# Two helices against a plant resistance domain: a walk through the replacements

The feature to look at first on this target is a single phenylalanine, a broad, greasy ring on a helix, with a serine close by and a run of valine and leucine further along. A binder here has to cover that greasy surface and also satisfy the polar and charged groups around it.

The target is a disease resistance N-terminal domain-containing protein from the grass Miscanthus lutarioriparius. The binder is a 63-residue miniprotein. Structures and outcomes alike are computed, not measured: each change in binding reflects how a structure prediction model rated that variant's interface. Whether any of these designs really binds is unknown.

Target sequence: MAEAVLLALTKIGSVLADETAKKMLSKLSEKVNNLKDLNDKIELIRMQLTAMNNVIRKIGTVYLTDEVVKGWIGEVRKVAYHVEDVMDKYSYHTLQMEEEWFLKKYFVKASHYVLVFSQIAEVVIKIEKEIKKVIEIKDLWFQPS

Starting design: SERLNRAAREYEAEVEDVLRMRDRGEVSEDEAERMFEALFDDYIARFNQIHAEEKAEEALANQ

Co-folded model of the target and the binder:
Amino acid sequence: MAEAVLLALTKIGSVLADETAKKMLSKLSEKVNNLKDLNDKIELIRMQLTAMNNVIRKIGTVYLTDEVVKGWIGEVRKVAYHVEDVMDKYSYHTLQMEEEWFLKKYFVKASHYVLVFSQIAEVVIKIEKEIKKVIEIKDLWFQPS
Amino acid sequence: SERLNRAAREYEAEVEDVLRMRDRGEVSEDEAERMFEALFDDYIARFNQIHAEEKAEEALANQ
Repeated sequence: MAEAVLLALTKIGSVLADETAKKMLSKLSEKVNNLKDLNDKIELIRMQLTAMNNVIRKIGTVYLTDEVVKGWIGEVRKVAYHVEDVMDKYSYHTLQMEEEWFLKKYFVKASHYVLVFSQIAEVVIKIEKEIKKVIEIKDLWFQPS
Repeated sequence: SERLNRAAREYEAEVEDVLRMRDRGEVSEDEAERMFEALFDDYIARFNQIHAEEKAEEALANQ
């Protein structure tokens, strides 16, 4: 049940731990308007997925008999898959960017990285909207009294 | 988008020109580096402009 969330959290952790990639993206983000918040948004997503994982652990077996809970867990799973996909893309392209950095070739493909990380930033914005929806569903479900 | 892809390809062509100049000894490594930085700054200005235009066009289409 929480396996998708745990895998997504693992991949976020790998992304946030890569200081070399963050330094190189910081150079891009200083000048590219839609990249300036990217790492802060990724950190926020990590915190939100951690909270969702904690809720899933508290639900226990209730999801087996409650359609609202089943629906909510389905939405959390969709978010987790989307996060995993975008973190895989981030990691793939930062590995190539790191190689080119060591060869002093980063300016040769700088436009490629601007395009790719701009697309990643747009997906991160979409994920933030998905998370807001998941929070709204949870708030409705947890209206006990 | 096609406009963003075209700006990227124009930047790449300009970088290739500077690389050839450096490889033929027509500019120093230091001069080439300054030229790369100027090309990148120009590309980013074009990128930011095109991106802003496309977001505005999307907003109008969603009215």

The phenylalanine is the target's Phe107. In the starting model, two binder helices covered the site. On helix 1, the binder's Tyr11 hydrogen-bonded to the backbone of Phe107, Glu12 hydrogen-bonded to target Ser111, and Val15 lay against target Val108. On helix 2, Phe36 met Phe107, while Phe40, Tyr43, Ile44 and Phe47 covered a greasy strip centred on target Val114. Polar contacts framed that strip: Asp41 with target Lys31, Asn48 with the backbone of Lys31 and Asn33, His51 with Asn34 and Glu122, and Lys55 with Glu122.

## Trial 1: Phe36Met and Ile50Leu

The first trial paired Phe36Met with Ile50Leu, both on helix 2, and the pair was predicted to bind more tightly than the start. Residue 36 touched target Phe107 before and after, with a flexible thioether chain in place of an aromatic ring. Residue 50 had no steady target contact in either form. Methionine may simply suit the phenylalanine's surface better, but the two changes came together, so neither can claim the gain. Both were carried forward into the working design.

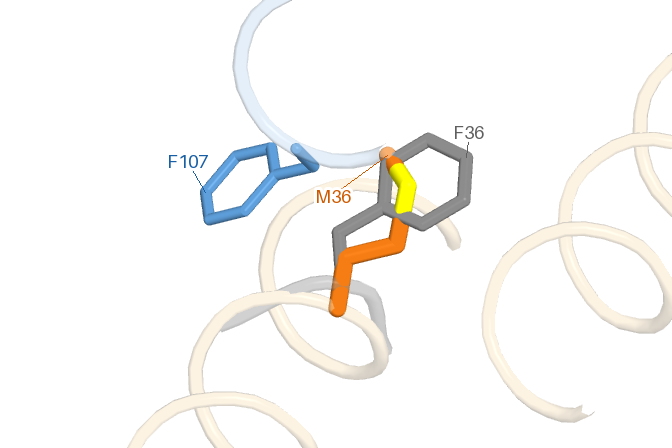
Phe36Met beside target Phe107, with the old side chain in gray, the new one in orange and the target residue in blue. Dashes in these pictures mark polar contacts in a single prediction; the text goes by what most predictions agree on, which may be fewer bonds.

## Trial 2: Leu19Ile and Glu37Ala

Next, Leu19Ile on helix 1 was combined with Glu37Ala on helix 2, and the modelled interaction stayed about as strong as before. Residue 19 only grazed target Val108, as leucine or as isoleucine. Residue 37 kept its contact with Phe107 even after losing its carboxylate. Glutamate formed no salt bridge here, which may be why alanine could stand in for it. The working design stayed as it was.

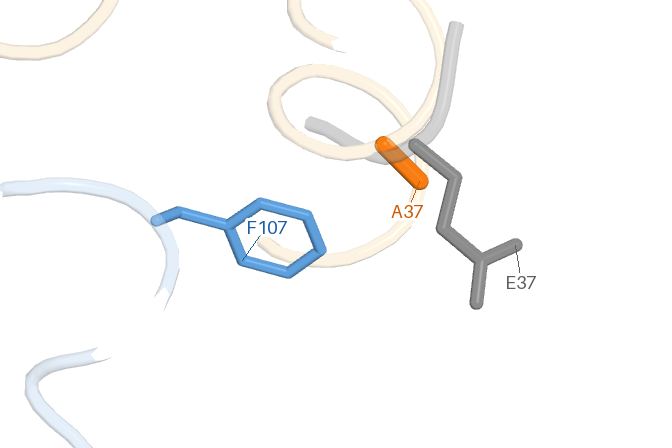
Glu37Ala beside target Phe107.

## Trial 3: Ala8Asn

Ala8Asn, on helix 1, underperformed the working design in silico. Alanine had rested against target Leu115. Asparagine instead hydrogen-bonded to Ser111 and to the backbone of His112, while the binder's Glu12 lost its own hydrogen bond to Ser111. Leu4 picked up a contact with Leu115, and Tyr43 gained a hydrogen bond to the backbone of Ser111. One plausible reading is that a polar side chain was a poor exchange for a small greasy one near Leu115, but on a count of contacts alone the loss would be hard to foresee. The replacement was not kept.

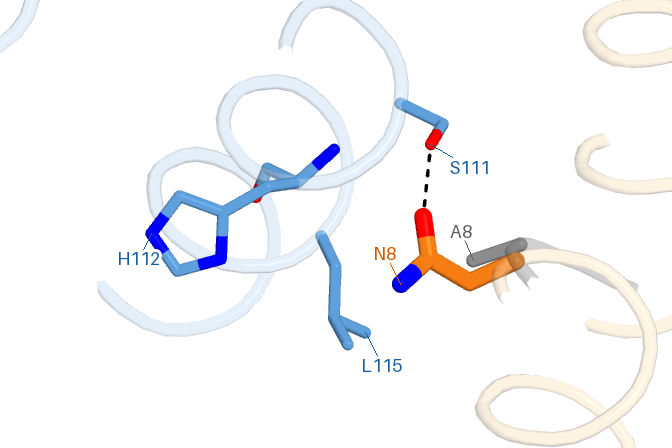
Ala8Asn beside target Ser111, His112 and Leu115.

## Trial 4: Met36Leu and Tyr43Phe

Here Met36Leu and Tyr43Phe arrived together on helix 2, and the double variant was expected to be a weaker binder than the working design. The contacts barely registered the difference: residue 36 still met Phe107, and residue 43 still lay across Ser111 and Val114. Leucine is shorter and branched where methionine is long and flexible, and phenylalanine lacks tyrosine's hydroxyl. Either change could have cost something, and this trial could not separate them. The working design kept Met36 and Tyr43.

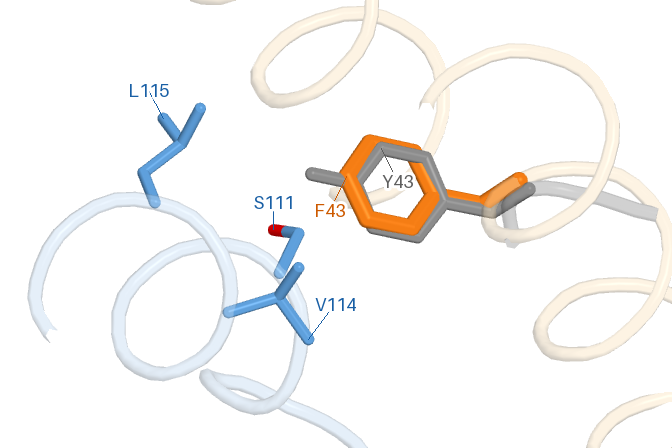
Tyr43Phe beside target Ser111, Val114 and Leu115.

## Trial 5: Ala8Ile and Leu19Tyr

Two helix 1 replacements, Ala8Ile and Leu19Tyr, were made at once, and the result was predicted to bind far more weakly. Locally, both gained contacts. Isoleucine reached Ser111 as well as Leu115, and Tyr19 hydrogen-bonded to the backbone of target Lys104 while lying against Val108. The losses were elsewhere: Glu12 let go of Ser111, and Asn48 lost its hydrogen bond to the backbone of Asn33. Perhaps the added bulk shifted the helices, though which residue was responsible stayed open. Neither was carried forward.

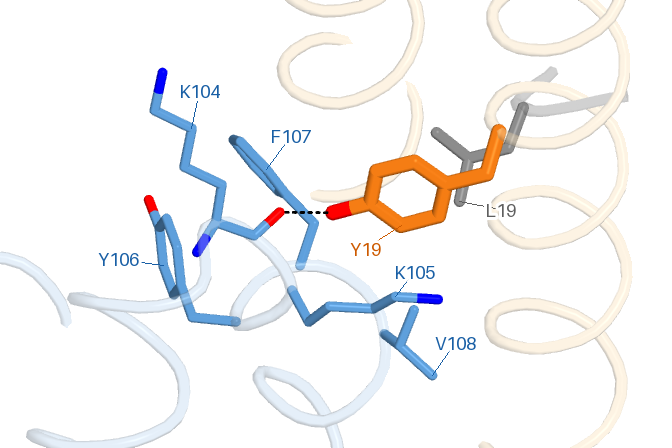
Leu19Tyr beside target Lys104, Lys105, Tyr106, Phe107 and Val108.

## Trial 6: Phe47Leu

Phe47Leu was a single replacement on helix 2, and with it the modelled interaction became much weaker. In the working design, Phe47 spread over target Val32, Val114, Leu115 and Ser118. Leucine only skimmed Val114 and Leu115. Further along the helix, His51 lost its hydrogen bond to Glu122, and Lys55 lost its salt bridge to the same residue. The likely reason is size: leucine is greasy too, but too small to cover what the ring had covered. Phe47 stayed.

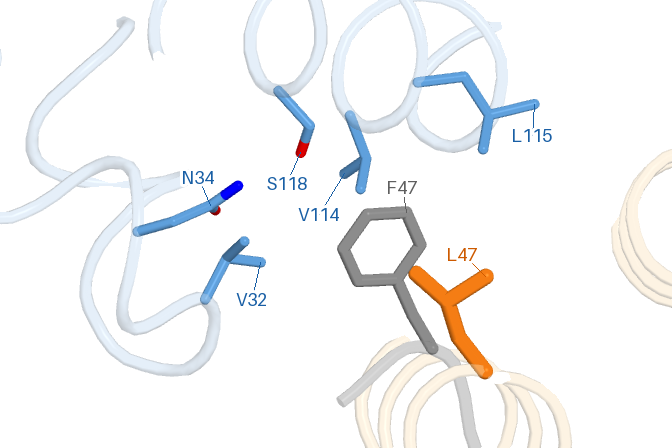
Phe47Leu beside target Val32, Asn34, Val114, Leu115 and Ser118.

## Trial 7: Ala8Gln and Asn48Leu

Ala8Gln on helix 1 joined Asn48Leu on helix 2, and this pair fell far below the working design in predicted binding. The model could not place the variant reliably against the target, so there were no new contacts to interpret. What was at stake is clearer: Asn48 had hydrogen-bonded to the backbone of Lys31 and Asn33, and leucine's side chain cannot form hydrogen bonds. That may have contributed, but glutamine at position 8 changed at the same time. Both were dropped.

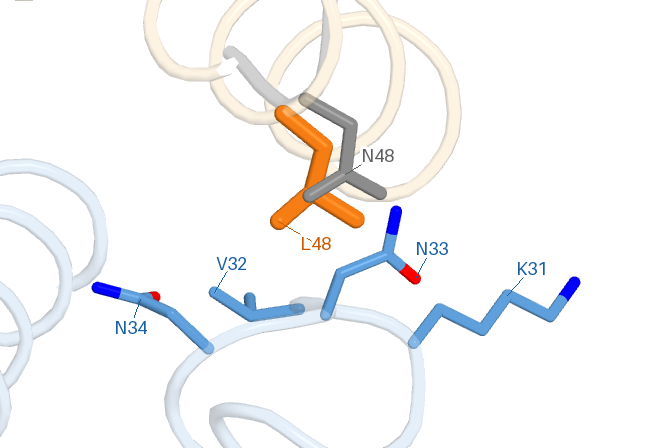
Asn48Leu, with the variant laid onto the earlier design's pose, beside target Lys31, Val32, Asn33 and Asn34.

## Trial 8: Ile44Thr

Ile44Thr, on helix 2, outperformed the working design in silico. Isoleucine had touched Lys31, Val32 and Val114. Threonine kept the first two and gave up Val114, so the stronger prediction came with one contact fewer. Threonine is smaller and carries a hydroxyl, which may sit more comfortably near a charged lysine, but the contacts themselves do not explain the gain. Thr44 joined Met36 and Leu50 in the working design.

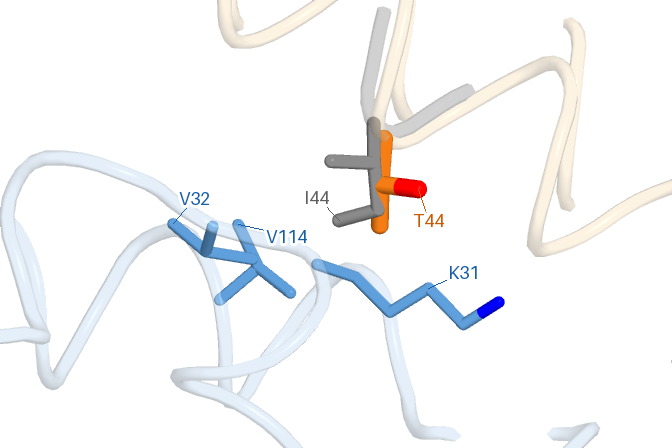
Ile44Thr beside target Lys31, Val32 and Val114.

## Trial 9: Ala8Ser and Phe47Met

Ala8Ser on helix 1 and Phe47Met on helix 2 were combined, and the variant was predicted to bind more weakly than the new working design. Serine kept the contact with Leu115. Met47 lost Val32 and Ser118, leaving only light touches on Val114 and Leu115, and both binder contacts with Glu122 went as well, from His51 and Lys55. The pattern resembled the one seen with leucine at 47, which makes the missing ring a reasonable suspect, though serine was not tested apart from it. The working design was unchanged.

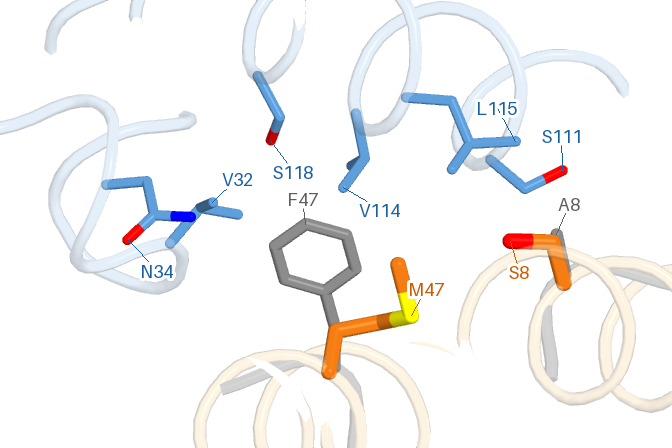
Phe47Met and Ala8Ser beside target Val32, Asn34, Ser111, Val114, Leu115 and Ser118.

## Trial 10: Tyr43Asn and Phe47Met

With Tyr43Asn and Phe47Met together on helix 2, the modelled interaction was much weaker. The prediction no longer settled on a dependable arrangement, so any contacts it drew would mean little. Two aromatic rings had been removed from the surface around Val114 in one step, and asparagine is both small and polar. Loss of greasy cover is the natural inference, shared between the two replacements. Tyr43 and Phe47 were retained.

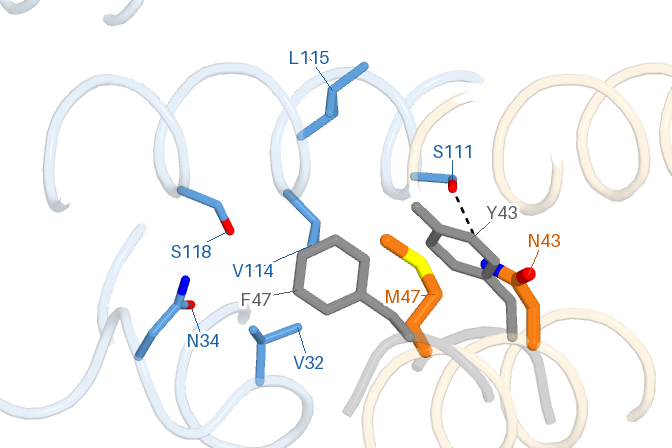
Phe47Met and Tyr43Asn beside target Val32, Asn34, Ser111, Val114, Leu115 and Ser118.

## Trial 11: Tyr43Glu

Tyr43Glu stood alone this time, and it was expected to be a far weaker binder. Glutamate did hydrogen-bond to Ser111, but it lost tyrosine's contact with Val114. Around it, Ala8 came away from Leu115 and Glu12 lost its hydrogen bond to Ser111, while Phe47 gained Leu115. A negative charge probably fitted poorly beside a greasy valine, and one new hydrogen bond did not make up for it. The working design kept its tyrosine.

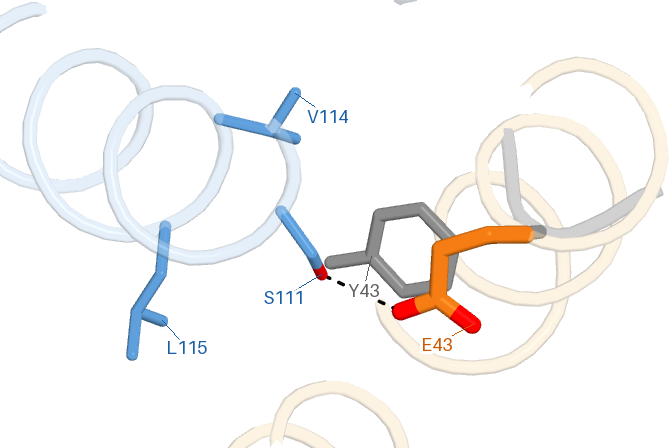
Tyr43Glu beside target Ser111, Val114 and Leu115.

## Trial 12: Ala8His

Ala8His, back on helix 1, matched the working design in predicted binding. Histidine hydrogen-bonded to Ser111 and touched Ser111, His112 and Leu115, while Glu12 lost its hydrogen bond to Ser111. One bond to that serine seems to have replaced another. Asparagine at this position had made a similar exchange and fared worse; histidine, unlike asparagine, kept the contact with Leu115, which may be part of the difference. With no gain, Ala8 remained.

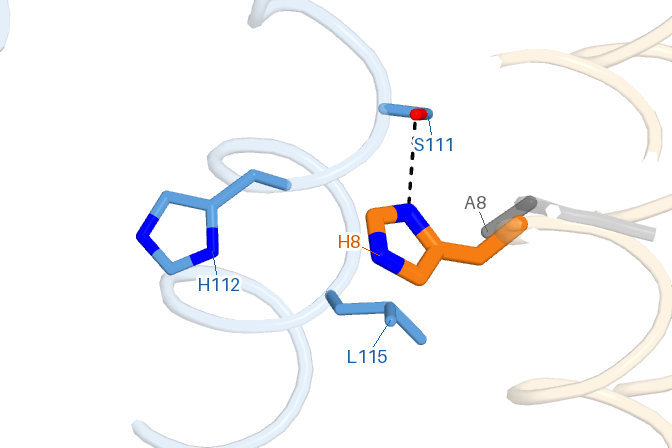
Ala8His beside target Ser111, His112 and Leu115.

## Trial 13: Lys55Ala

Lys55Ala removed a charge from helix 2, and predicted binding held level. Lysine had formed a salt bridge with target Glu122; alanine made no steady contact at all. The likely inference is that this salt bridge added little to the prediction. It also suggests that losing it was not the main trouble when Phe47 was replaced. Lys55 stayed in the working design.

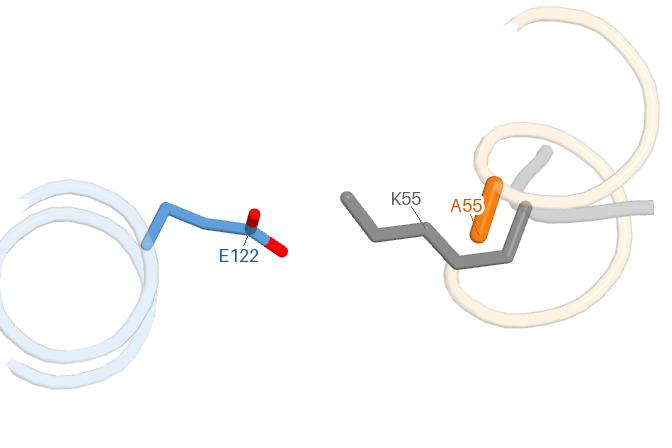
Lys55Ala beside target Glu122.

## Trial 14: Val15Tyr and Asn48Tyr

Val15Tyr on helix 1 and Asn48Tyr on helix 2 brought in two tyrosines, and the variant was predicted to bind far more weakly. Again the model found no trustworthy placement. Val15 had been a compact partner for Val108, and Asn48 had held the backbone of Lys31 and Asn33. Tyrosine is much larger than either, so crowding is a fair guess, but the two sites cannot be judged separately. Neither tyrosine was kept.

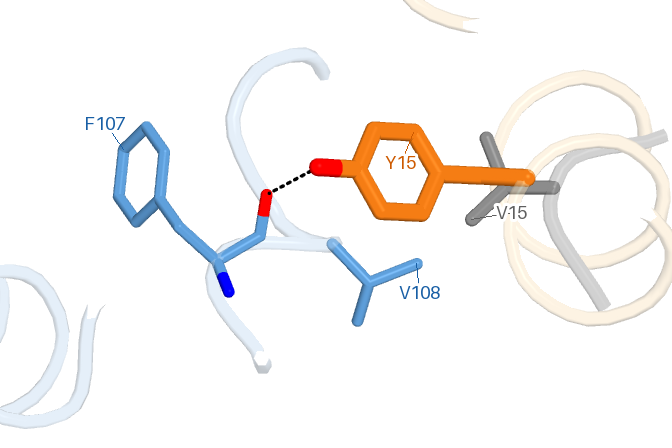
Val15Tyr beside target Phe107 and Val108.

## Trial 15: Ala8Phe

Ala8Phe placed a full aromatic ring on helix 1, and the variant underperformed the working design by a wide margin in silico. Phenylalanine touched Ser111, His112 and Leu115, the same three residues histidine had reached, and Glu12 again lost its bond to Ser111. The difference is that phenylalanine cannot hydrogen-bond to the serine through its side chain, as histidine did. That may explain why one ring was tolerated and the other was not. Ala8 held its place.

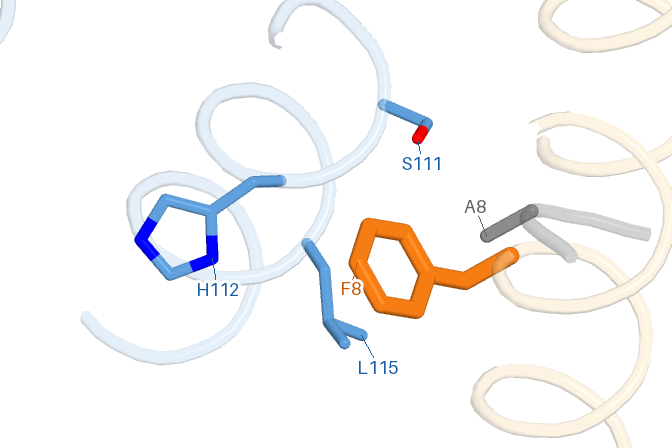
Ala8Phe beside target Ser111, His112 and Leu115.

## Trial 16: Tyr11Glu

Tyr11Glu, on helix 1, made the modelled interaction weaker. Tyrosine had hydrogen-bonded to the backbone of Phe107 and rested on Ser111. Glutamate turned to Ser111 for its hydrogen bond, and Glu12 lost its own. Met36 and Glu37 both came away from Phe107, while Glu29 and Glu33 found target Tyr106 instead. Losing a large aromatic side chain beside Phe107 probably loosened the cover over that residue. Tyr11 was retained.

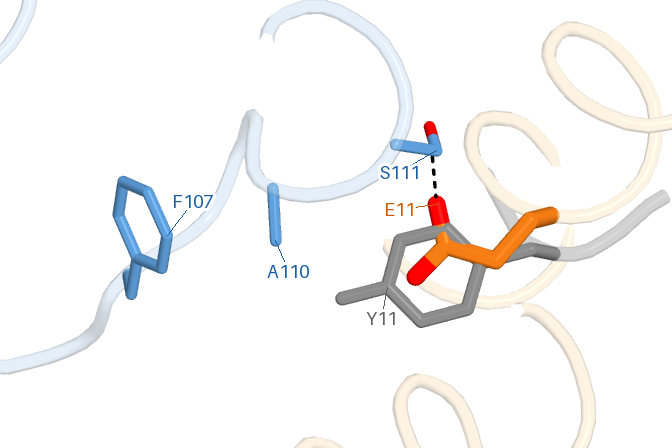
Tyr11Glu beside target Phe107, Ala110 and Ser111.

## Trial 17: Tyr43Phe

Tyr43Phe returned, now without a partner, and predicted binding was essentially unchanged. Phenylalanine kept the contacts with Ser111 and Val114, and Phe47 additionally reached Leu115. The hydroxyl therefore seems dispensable, while the ring does the covering. This also shifts suspicion for the earlier double variant towards Met36Leu, with the caution that residue 44 was still isoleucine then. The working design kept Tyr43.

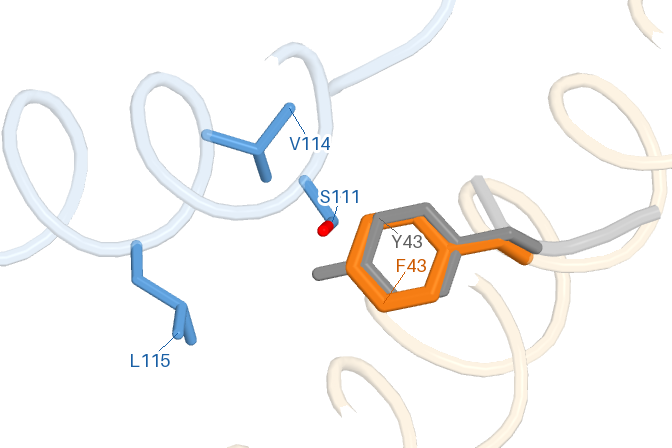
Tyr43Phe beside target Ser111, Val114 and Leu115.

## The design that came through

The best design overall was the one standing after Ile44Thr: the start plus Phe36Met, Ile50Leu and Ile44Thr. It is predicted to bind far more tightly than the starting design.

Final design: SERLNRAAREYEAEVEDVLRMRDRGEVSEDEAERMMEALFDDYTARFNQLHAEEKAEEALANQ

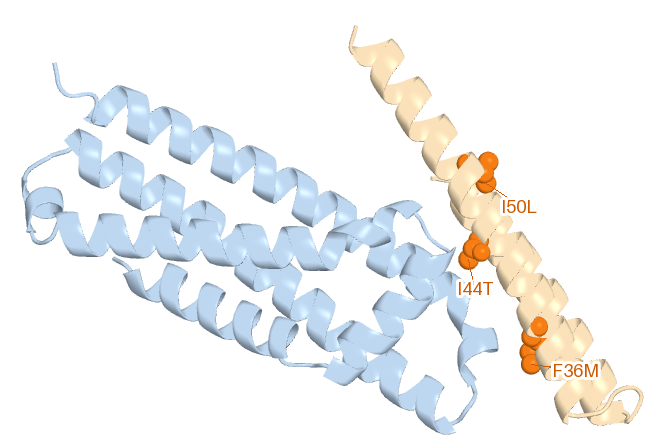
The whole final complex, with the target in pale blue, the binder in pale orange and the side chains that differ from the start as orange spheres.

## What this target wants from a binder

The predictions favor an aromatic core on helix 2. Position 47 wants phenylalanine over Val32, Val114 and Ser118: leucine alone was much worse, and methionine appeared only in weaker pairs. Position 43 wants a ring, tyrosine or phenylalanine, and not a negative charge.

Around Phe107, they favor tyrosine at 11 over glutamate, and methionine at 36, although the evidence at 36 comes from paired replacements. Threonine at 44 is preferred to isoleucine beside Lys31 and Val32.

Asparagine at 48 looks worth keeping for its hydrogen bonds to the target's backbone, and valine at 15 for its fit to Val108, but both were tested only in combination. At position 8, alanine is the safe choice. Histidine was tolerated, while asparagine and phenylalanine were not, so neither size nor polarity alone sets the rule.

Some positions look forgiving. Lys55 could lose its salt bridge to Glu122 at no predicted cost, and Leu19Ile with Glu37Ala changed little. Phe40, Asp41 and His51 also make contacts, but they were never replaced, so their importance is still an open question.

The broad advice the predictions support is to cover the greasy strip with rings first, keep charge away from Val114, and not to count a new hydrogen bond as a gain until it is clear what was given up for it.